User: The target is an SCO family protein from Thalassolituus: MLKGWLILTLLLLSACDNSPTAGNQFSPLPQTRAEAEQLRQLSLKTTAGERHLSDFDNQLLLLFFGFSHCPDICPTTLMNVSKALQQLPAETIRQVQPLFITVDPERDSIDELRPYTRHFHTAIIGVQPDAEQLQQLTKFFGIYYRKVVQEGALEYSMDHSAQLLLSSSYGQMLGVLDPHMPADELAQWIQGAVARLHD

The starting minibinder, 85 residues long, is: QKLSKEEAKQLVYEFVKKSNKLAAEAEDQPKEKIEEIKEQLKKEFLKTAEEIKKGMTPEEAKDILMMLGSYDYNTNRFLDYQENQ

The two are predicted to dock like this:
């Protein structure tokens, strides 16, 4: 019974715009089997065609929520992911599915995501949820995002949680990683999470 | 006393480093140790949140506190999974 209350306390102190395209309130849903099943059945547009999270039931998901117009943290994180993947044995890589999920689906079409993710590593699948799917994914995985319109700026930006998540397709949280983590440490976490997934 | 957005983000990343160390300490540990780790995480979270709230208006701090909360939430989910193994 000693769980979750820190998040609840923080959320009760904040109020935000509820528009799906403007961001979310960071009001994560409890992870139940029923909610995981609903999420796993979403038909997601990806750079590998339409996919469901249930297509990855035998793999460790390496999730990163970002957007292609991100100037620094997203490309740095994806480069570290690429370096970590290059250190793994082939049999381990086959058990890992990196997903780059855009929080900016209005600008990040599949045609934009495909060259972007491929630049870092061919195993990375780019995911373009629609606005409702983005809300469902971010609430389930505990990700915050918000569109930021800066005074005098020509284009908007996105504030978002830049976590690397190691998860099963049912949302079992097998790792929560620093986006600045060195690639060798990231590779160690991935190997450990693959082992934990199959225990 | 007053924090820029960039300084507040640095406080979040300092928390993230601490949370990753605490999460690593939880691997293969008994429930009592994991509960101790959760208490340490709670103290670090509250300390960081209070520093941000002291240095910024509520409107300025909103997005930063939401990002901090996202990391805390997922780290606790990891610790809960480890505890229930």
């Amino acid at each position: 019974m000693l769980k979750g209350w820190l998040i609840l306390t923080l959320l009760l102190l904040s109020a935000c715009d509820n528009s799906p395209t403007a961001g979310n309130q960071f009001s994560p849903l409890p992870q139940t089997r029923a909610e995981a099943e609903q999420l796993r059945q979403l038909s997601l547009k990806t750079t590998a065609g339409e996919r469901h999270l249930s297509d990855f039931d035998n793999q460790l998901l390496l999730l990163f929520f970002g957007f292609s117009h991100c100037p620094d943290i997203c490309p740095t994180t994806l480069m570290n992911v690429s370096k970590a993947l290059q250190q793994l044995p082939a049999e381990t890589i086959r058990q890992v599915q990196p997903l780059f999920i855009t929080v900016d689906p209005e600008r990040d079409s599949i045609d934009e995501l495909r060259p972007y993710t491929r630049h870092f590593h061919t195993a990375i699948i780019g995911v373009q949820p629609d606005a409702e799917q983005l809300q469902q994914l971010t609430k389930f995985f505990g990700i915050y995002y918000r569109k930021v319109v800066q005074e005098g700026a020509l284009e908007y930006s996105m504030d978002h949680s830049a976590q690397l998540l190691l998860s099963s397709s049912y949302g079992q949280m097998l790792g929560v990683l620093d986006p600045h983590m060195p690639a060798d440490e990231l590779a160690q976490w991935i190997q450990g999470a693959v082992a934990r997934l199959h225990d | 006393q007053k924090l820029s957005k960039e300084e507040a983000k640095q406080l979040v990343y300092e928390f993230v480093k601490k949370s990753n160390k605490l999460a690593a300490e939880a691997e293969d540990q008994p429930k009592e140790k994991i509960e101790e780790i959760k208490e340490q995480l709670k103290k670090e979270f509250l300390k960081t949140a209070e520093e941000i709230k002291k240095g910024m208006t509520p409107e300025e701090a909103k997005d930063i506190l939401m990002m901090l909360g996202s990391y805390d939430y997922n780290t606790n989910r990891f610790l809960d999974y480890q505890e229930n193994q």

Where do they meet?

Reply: Binder helix 3 lies across the target's F26 loop, its F140–Y144 stretch and its strands around Q163 and M173–V176. Helix 1 covers target D178 and H180. All structures and binding changes here are computed, not measured. Every mutation is in the binder and is judged against the baseline, the best design so far.

User: Is the starting binder improved by N20Y/M66S/F78Y?

Reply: It appears not; predicted binding is far worse, with no reliable pose. In the baseline, N20 hydrogen-bonds to the target backbone at V176 and D178, M66 rests against target Q25, F26 and Y144, and F78 covers target M173–G175 and W189. With all three changed, no single cause can be identified.

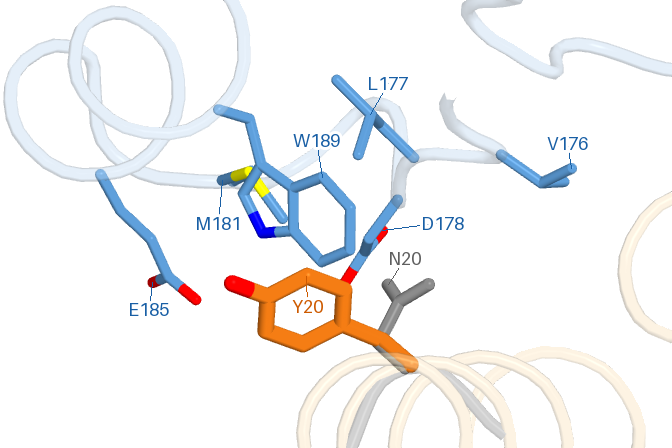
N20Y overlaid on the baseline pose near target V176, D178 and W189, with the old side chain gray, the new one orange and target residues blue. Dashes in these pictures mark polar contacts in a single prediction; the text follows the consensus of the predictions, so the two can differ.

User: Does N20Q/M66Q strengthen, weaken or preserve binding?

Reply: It weakens it greatly, by this estimate, and no placement is convincing. Glutamine lengthens the amide at 20 and puts a polar group where M66 meets the target's aromatic F26 and Y144, which may be a poor match.

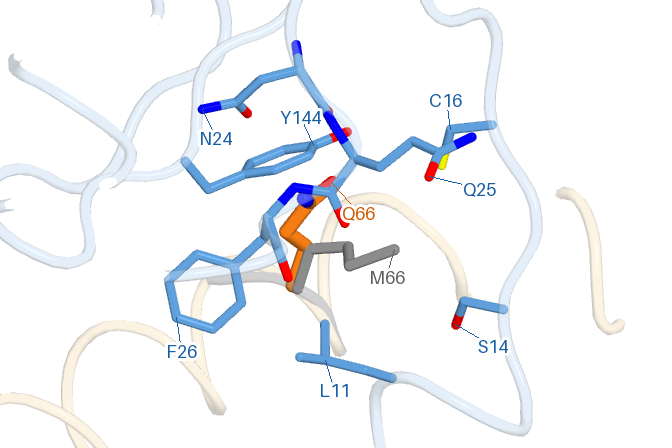
M66Q overlaid on the baseline pose near target Q25, F26 and Y144.

User: Would F45Y/K62R/M66R make a better or a worse binder?

Reply: A much worse one, the model predicts, without a settled pose. F45, in helix 2, has no lasting target contact, and K62 only grazes target A15. That leaves M66 as the likeliest cause, with a charge replacing a nonpolar contact, though F45Y could disturb the binder's fold.

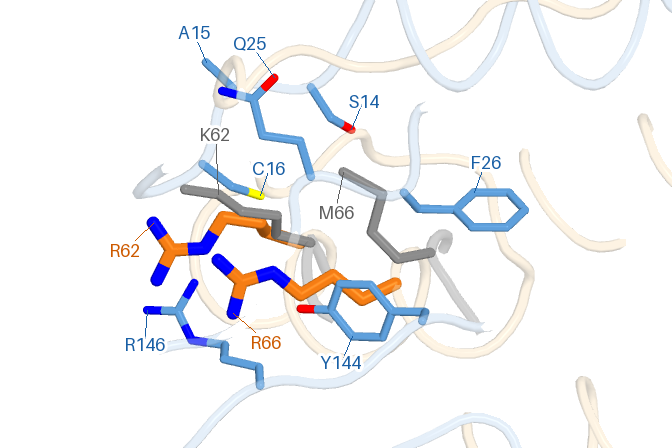
M66R and K62R overlaid on the baseline pose near target A15, F26 and Y144.

User: Does the binder bind better with N20Y/R77N?

Reply: No, far worse in the prediction, which finds no dependable pose. R77 lies along target M173 and hydrogen-bonds to target Q31 and the backbone of F140 and G171. Asparagine is probably too short for that, but the bulky tyrosine at 20 may also be responsible.

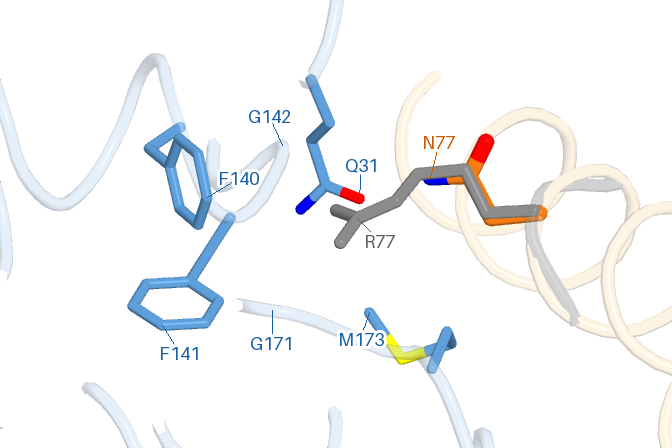
R77N overlaid on the baseline pose near target Q31, F140 and M173.

User: True or false: A24L/F45N/S70Y makes it a weaker binder.

Reply: True, it is predicted to be much weaker, and its position is unresolved. S70 hydrogen-bonds to target S161, Q163 and the G142 backbone, in a spot that seems too tight for tyrosine. A24 only brushes target W189, while a polar residue at 45 might destabilize the binder.

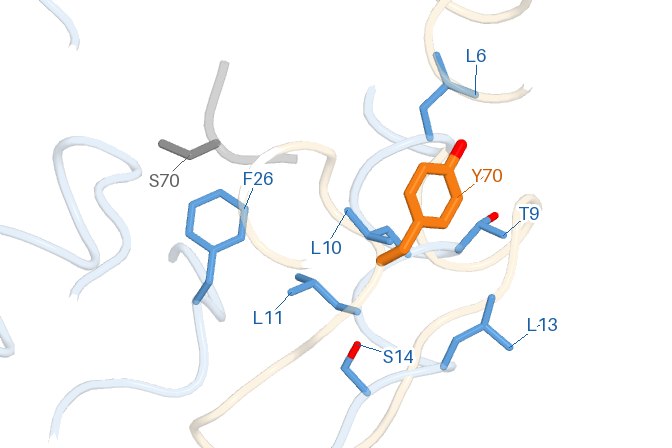
S70Y overlaid on the baseline pose near target L10, S14 and F26.

User: How would you tag K17R/N20Q/G69K: better, worse or tie?

Reply: Better, as modelled, so it becomes the baseline. The pose shifts, and Q20 trades asparagine's backbone hydrogen bonds for packing against target L177, M181 and W189. K69 leans on target F26, which glycine hardly reached, and Y71 gains a hydrogen bond to the target's A162 backbone. Position 17 still just skims target D178. N20Q is evidently tolerated here, which points to M66Q as the trouble in round 2.

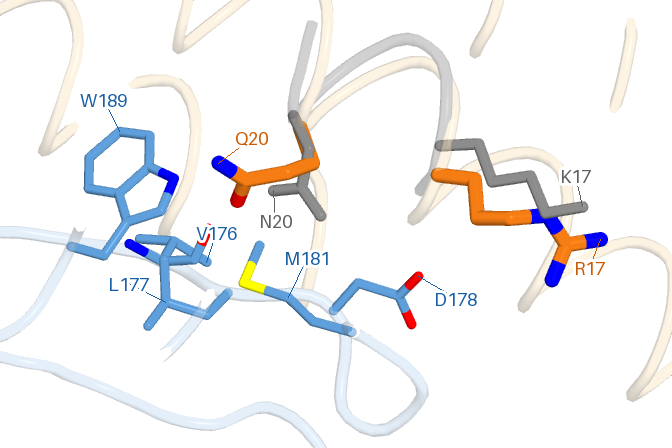
N20Q and K17R near target L177, D178, M181 and W189.

User: Is this binder improved by A24K/Y71Q?

Reply: It appears not; predicted binding is about the same, so the baseline stays. K24 reaches target W189, while Q71 gives up tyrosine's packing on target Q163 and its hydrogen bonds to the backbone of A162 and Q163. Either these changes cancel or the ring contributes little.

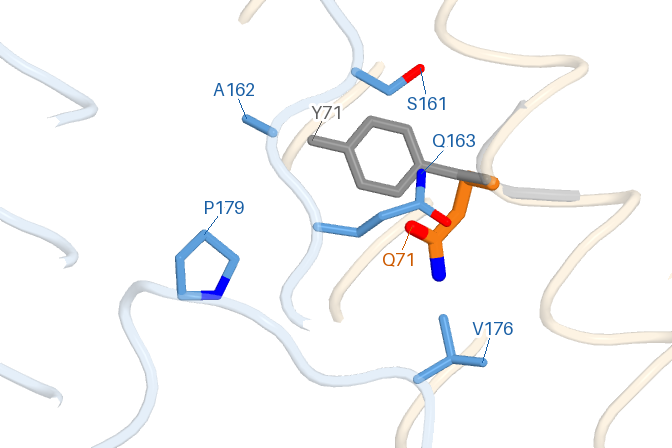
Y71Q near target A162, Q163 and V176.

User: What is your estimate for V16L/A23Q: stronger, weaker or preserved?

Reply: Stronger, by this estimate, and both mutations carry forward. Valine lay against target D178 alone; the longer leucine also reaches V176 and L177. Q23 packs against target V176 and hydrogen-bonds to its backbone, where alanine made no steady contact. R17 gains a salt bridge to target D178, and Q20 a hydrogen bond to its backbone. Helix 1's closer fit seems to outweigh some lost helix 3 contacts with target F26 and Q163.

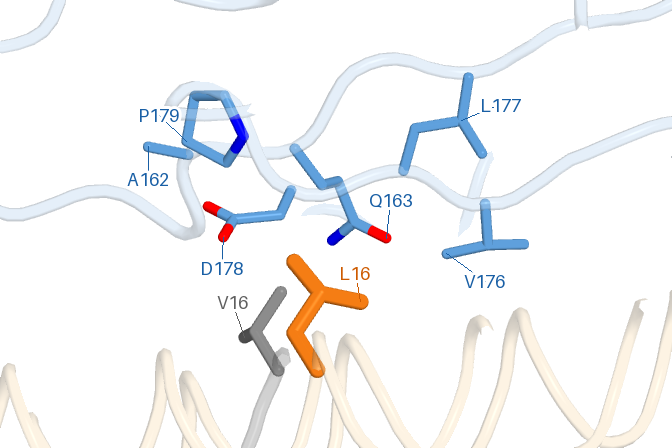
V16L near target V176, L177 and D178.

User: Does R77W/F78M give a better or a worse binder?

Reply: A far worse binder, by prediction. W77 lies against target Q172 and M173 but loses arginine's hydrogen bonds to Q31 and F140. M78 keeps target M173 and L174 but loses G175, perhaps because a flexible chain covers the strand less well than a flat ring. The pose shifts, and binder K9 loses its salt bridge to target D159.

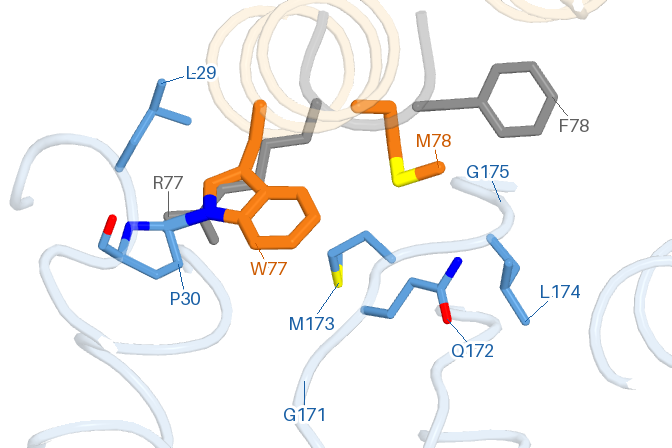
R77W and F78M near target Q172, M173, L174 and G175.

User: Is binding better with R17K/Y71A/T75V?

Reply: Yes, predicted binding improves, making this the baseline. Valine replaces threonine's hydroxyl with a methyl and packs against target V176, a natural nonpolar pairing. Binder Y13 gains target I73, L16 moves from target V176 and L177 toward Q163, and the S70 backbone hydrogen-bonds to Q163. Meanwhile, A71 gives up the ring's contacts with target S161–Q163, and K17 drops the D178 salt bridge, so neither seems essential. No single mutation can be credited.

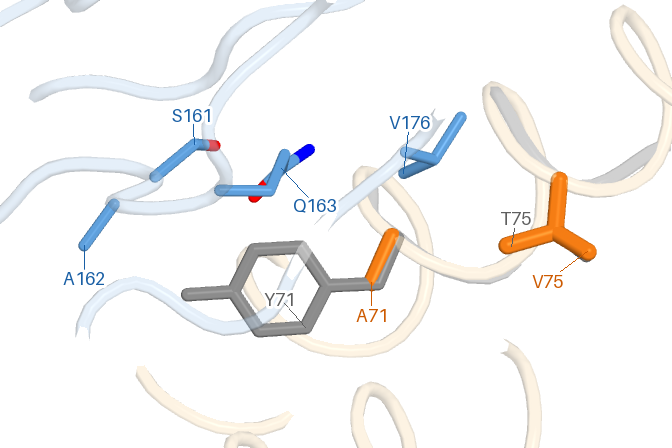
Y71A and T75V near target A162, Q163 and V176.

User: True or false: Y13V/Q20W/N74F weakens binding.

Reply: True, the model predicts a large loss and cannot place the binder reliably. Valine probably cannot span target I73, P179 and H180 as Y13 does. Large rings also replace the amides of Q20 and N74, which hydrogen-bond to the target backbone at D178 and F141 respectively, and may crowd those sites.

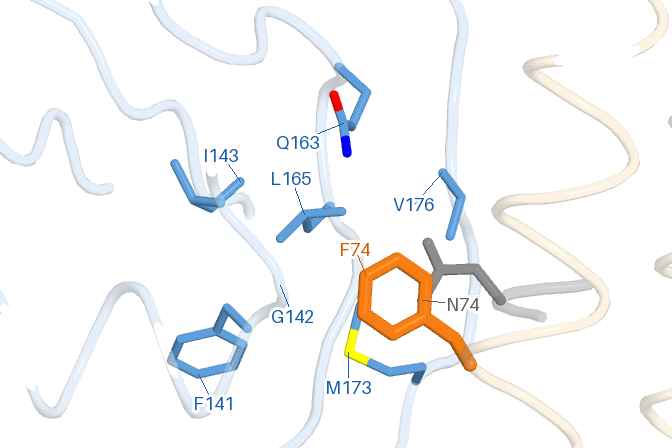
N74F near target F141, L165 and V176.

User: Better, worse or tie for V75P/F78L?

Reply: Worse, by a wide predicted margin, with no trustworthy pose. V75 contacts target V176 from within helix 3, where proline would remove a helical hydrogen bond and could cause a kink. Leucine also removes the ring over target M173–G175, and the two effects cannot be separated.

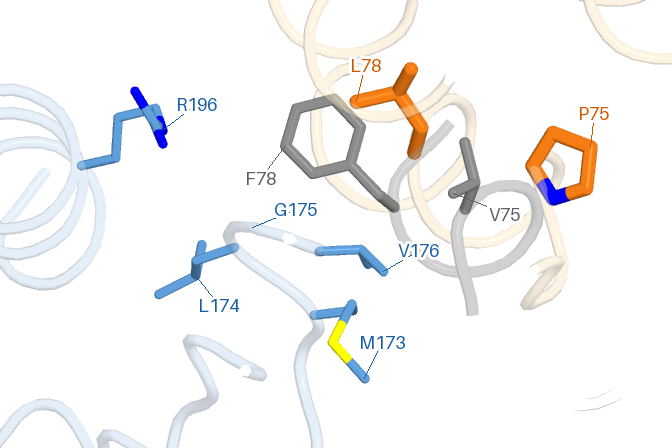
F78L and V75P overlaid on the baseline pose near target M173, L174 and V176.

User: Is the binder improved by L16N/Q23I?

Reply: It appears not; predicted binding worsens. N16 keeps target D178 but loses Q163. I23 still lies against target V176 and W189 but cannot make glutamine's hydrogen bond to the V176 backbone. Binder A71 gains a backbone hydrogen bond to target Q163, but S70 loses its bonds there and Y13 leaves target P179, suggesting the effect spreads to neighbours.

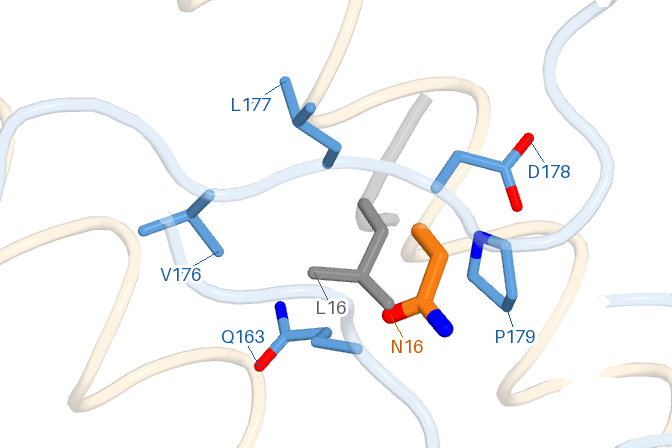
L16N near target Q163, V176 and D178.

User: Would K5R/L16A/N74L strengthen, weaken or preserve binding?

Reply: Weaken it, by this estimate. R5 keeps the salt bridge to target D159, but A16 loses D178 and scarcely reaches Q163. L74 retains packing on target L165 and V176 without the hydrogen bond to F141. Despite new contacts with target Y144 and W189, binder S70 and Y13 suffer the same losses as in the previous round, hinting that leucine at 16 helps seat them.

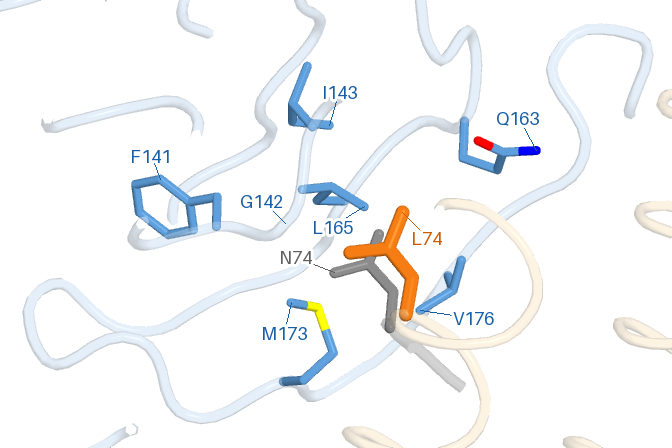
N74L near target F141, L165 and V176.

User: Is Y13W/A71R a better or a worse binder?

Reply: Much worse, as computed, and no pose stands out. Tryptophan may be too broad for Y13's place against target I73, P179 and H180. A71 only grazes target Q163 and V176. Tyrosine fitted there earlier, so size alone is an unlikely explanation, but arginine's charge could be unwelcome.

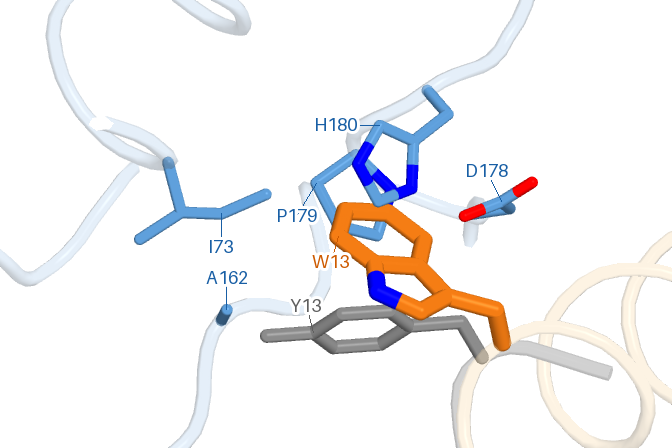
Y13W overlaid on the baseline pose near target I73, P179 and H180.

User: Does it bind better with K33R/D63N/N74L?

Reply: No, it is predicted to bind far worse, in a different pose. Neutral N63 loses aspartate's salt bridge to target R146 and its hydrogen bond to Y144. L74 now rests against target F141 and M173, without the backbone hydrogen bond. Position 33 has no steady target contact either way. N74L also appeared in a milder loss, so D63N plausibly adds to the damage.

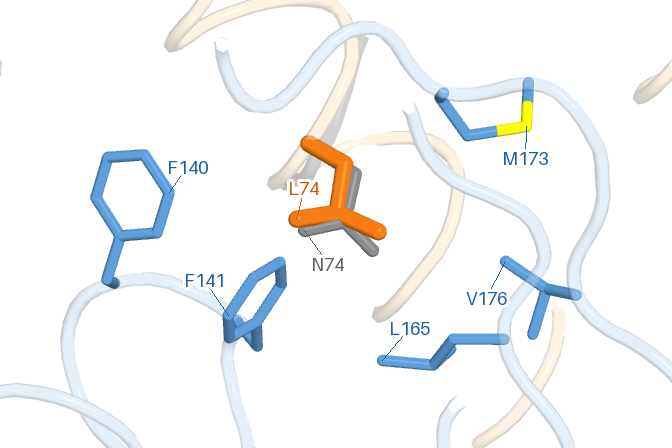
N74L near target F141, L165 and M173, with the old binder laid onto the new pose.

User: True or false: R77M/Q82Y makes it a weaker binder.

Reply: False; predicted binding barely shifts, and the baseline stays. M77 keeps the packing on target Q31 and M173 but loses arginine's hydrogen bonds. Y82 hydrogen-bonds to target R196, where glutamine had no steady contact, and binder Y81 gains a bond to target Q172. These may compensate, or a long, flexible chain may be what matters most at 77.

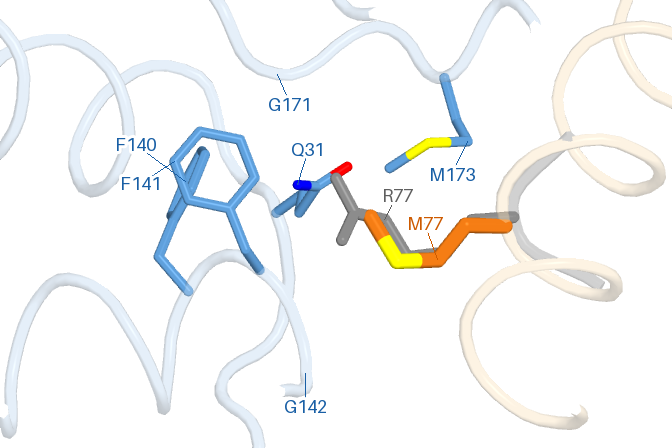
R77M near target Q31, F140 and M173.

User: Which design is best overall?

Reply: The round 10 design, which has a confidently modelled interface and is predicted to bind far better than the start. It carries V16L/N20Q/A23Q/G69K/Y71A/T75V, with position 17 back to lysine.

Its sequence is: QKLSKEEAKQLVYEFLKKSQKLQAEAEDQPKEKIEEIKEQLKKEFLKTAEEIKKGMTPEEAKDILMMLKSADYNVNRFLDYQENQ

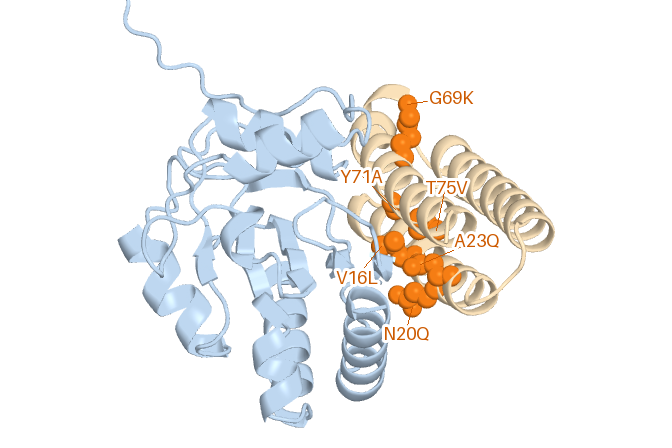
The final complex, with the target pale blue, the binder pale orange and side chains that differ from the start as orange spheres.

User: What does this target want from a binder?

Reply: On helix 3, the predictions favor methionine at 66 against target F26 and Y144, and aspartate at 63 beside target R146. They favor small polar residues, S70 and N74, that hydrogen-bond to the target backbone at G142 and F141. Position 77 suits a long, flexible chain, and 78 a phenylalanine over target M173–G175. The best design also has K69 on target F26, V75 on target V176 and alanine at 71. Binder Y73 and Y81 pack against the target too, but are untested.

On helix 1, they favor tyrosine at 13 near target H180, leucine at 16 against target Q163 and D178, and glutamines at 20 and 23, which combine backbone hydrogen bonds with packing on target W189. Binder K5 and K9 pair with target D159.

Because mutations came in groups, these preferences are inferences. The predictions argue against polar or charged residues at 66, large rings at 20 or 70, nonpolar replacements at 74, shorter side chains at 16, neutralizing D63, replacing Y13 or F78, and proline within helix 3.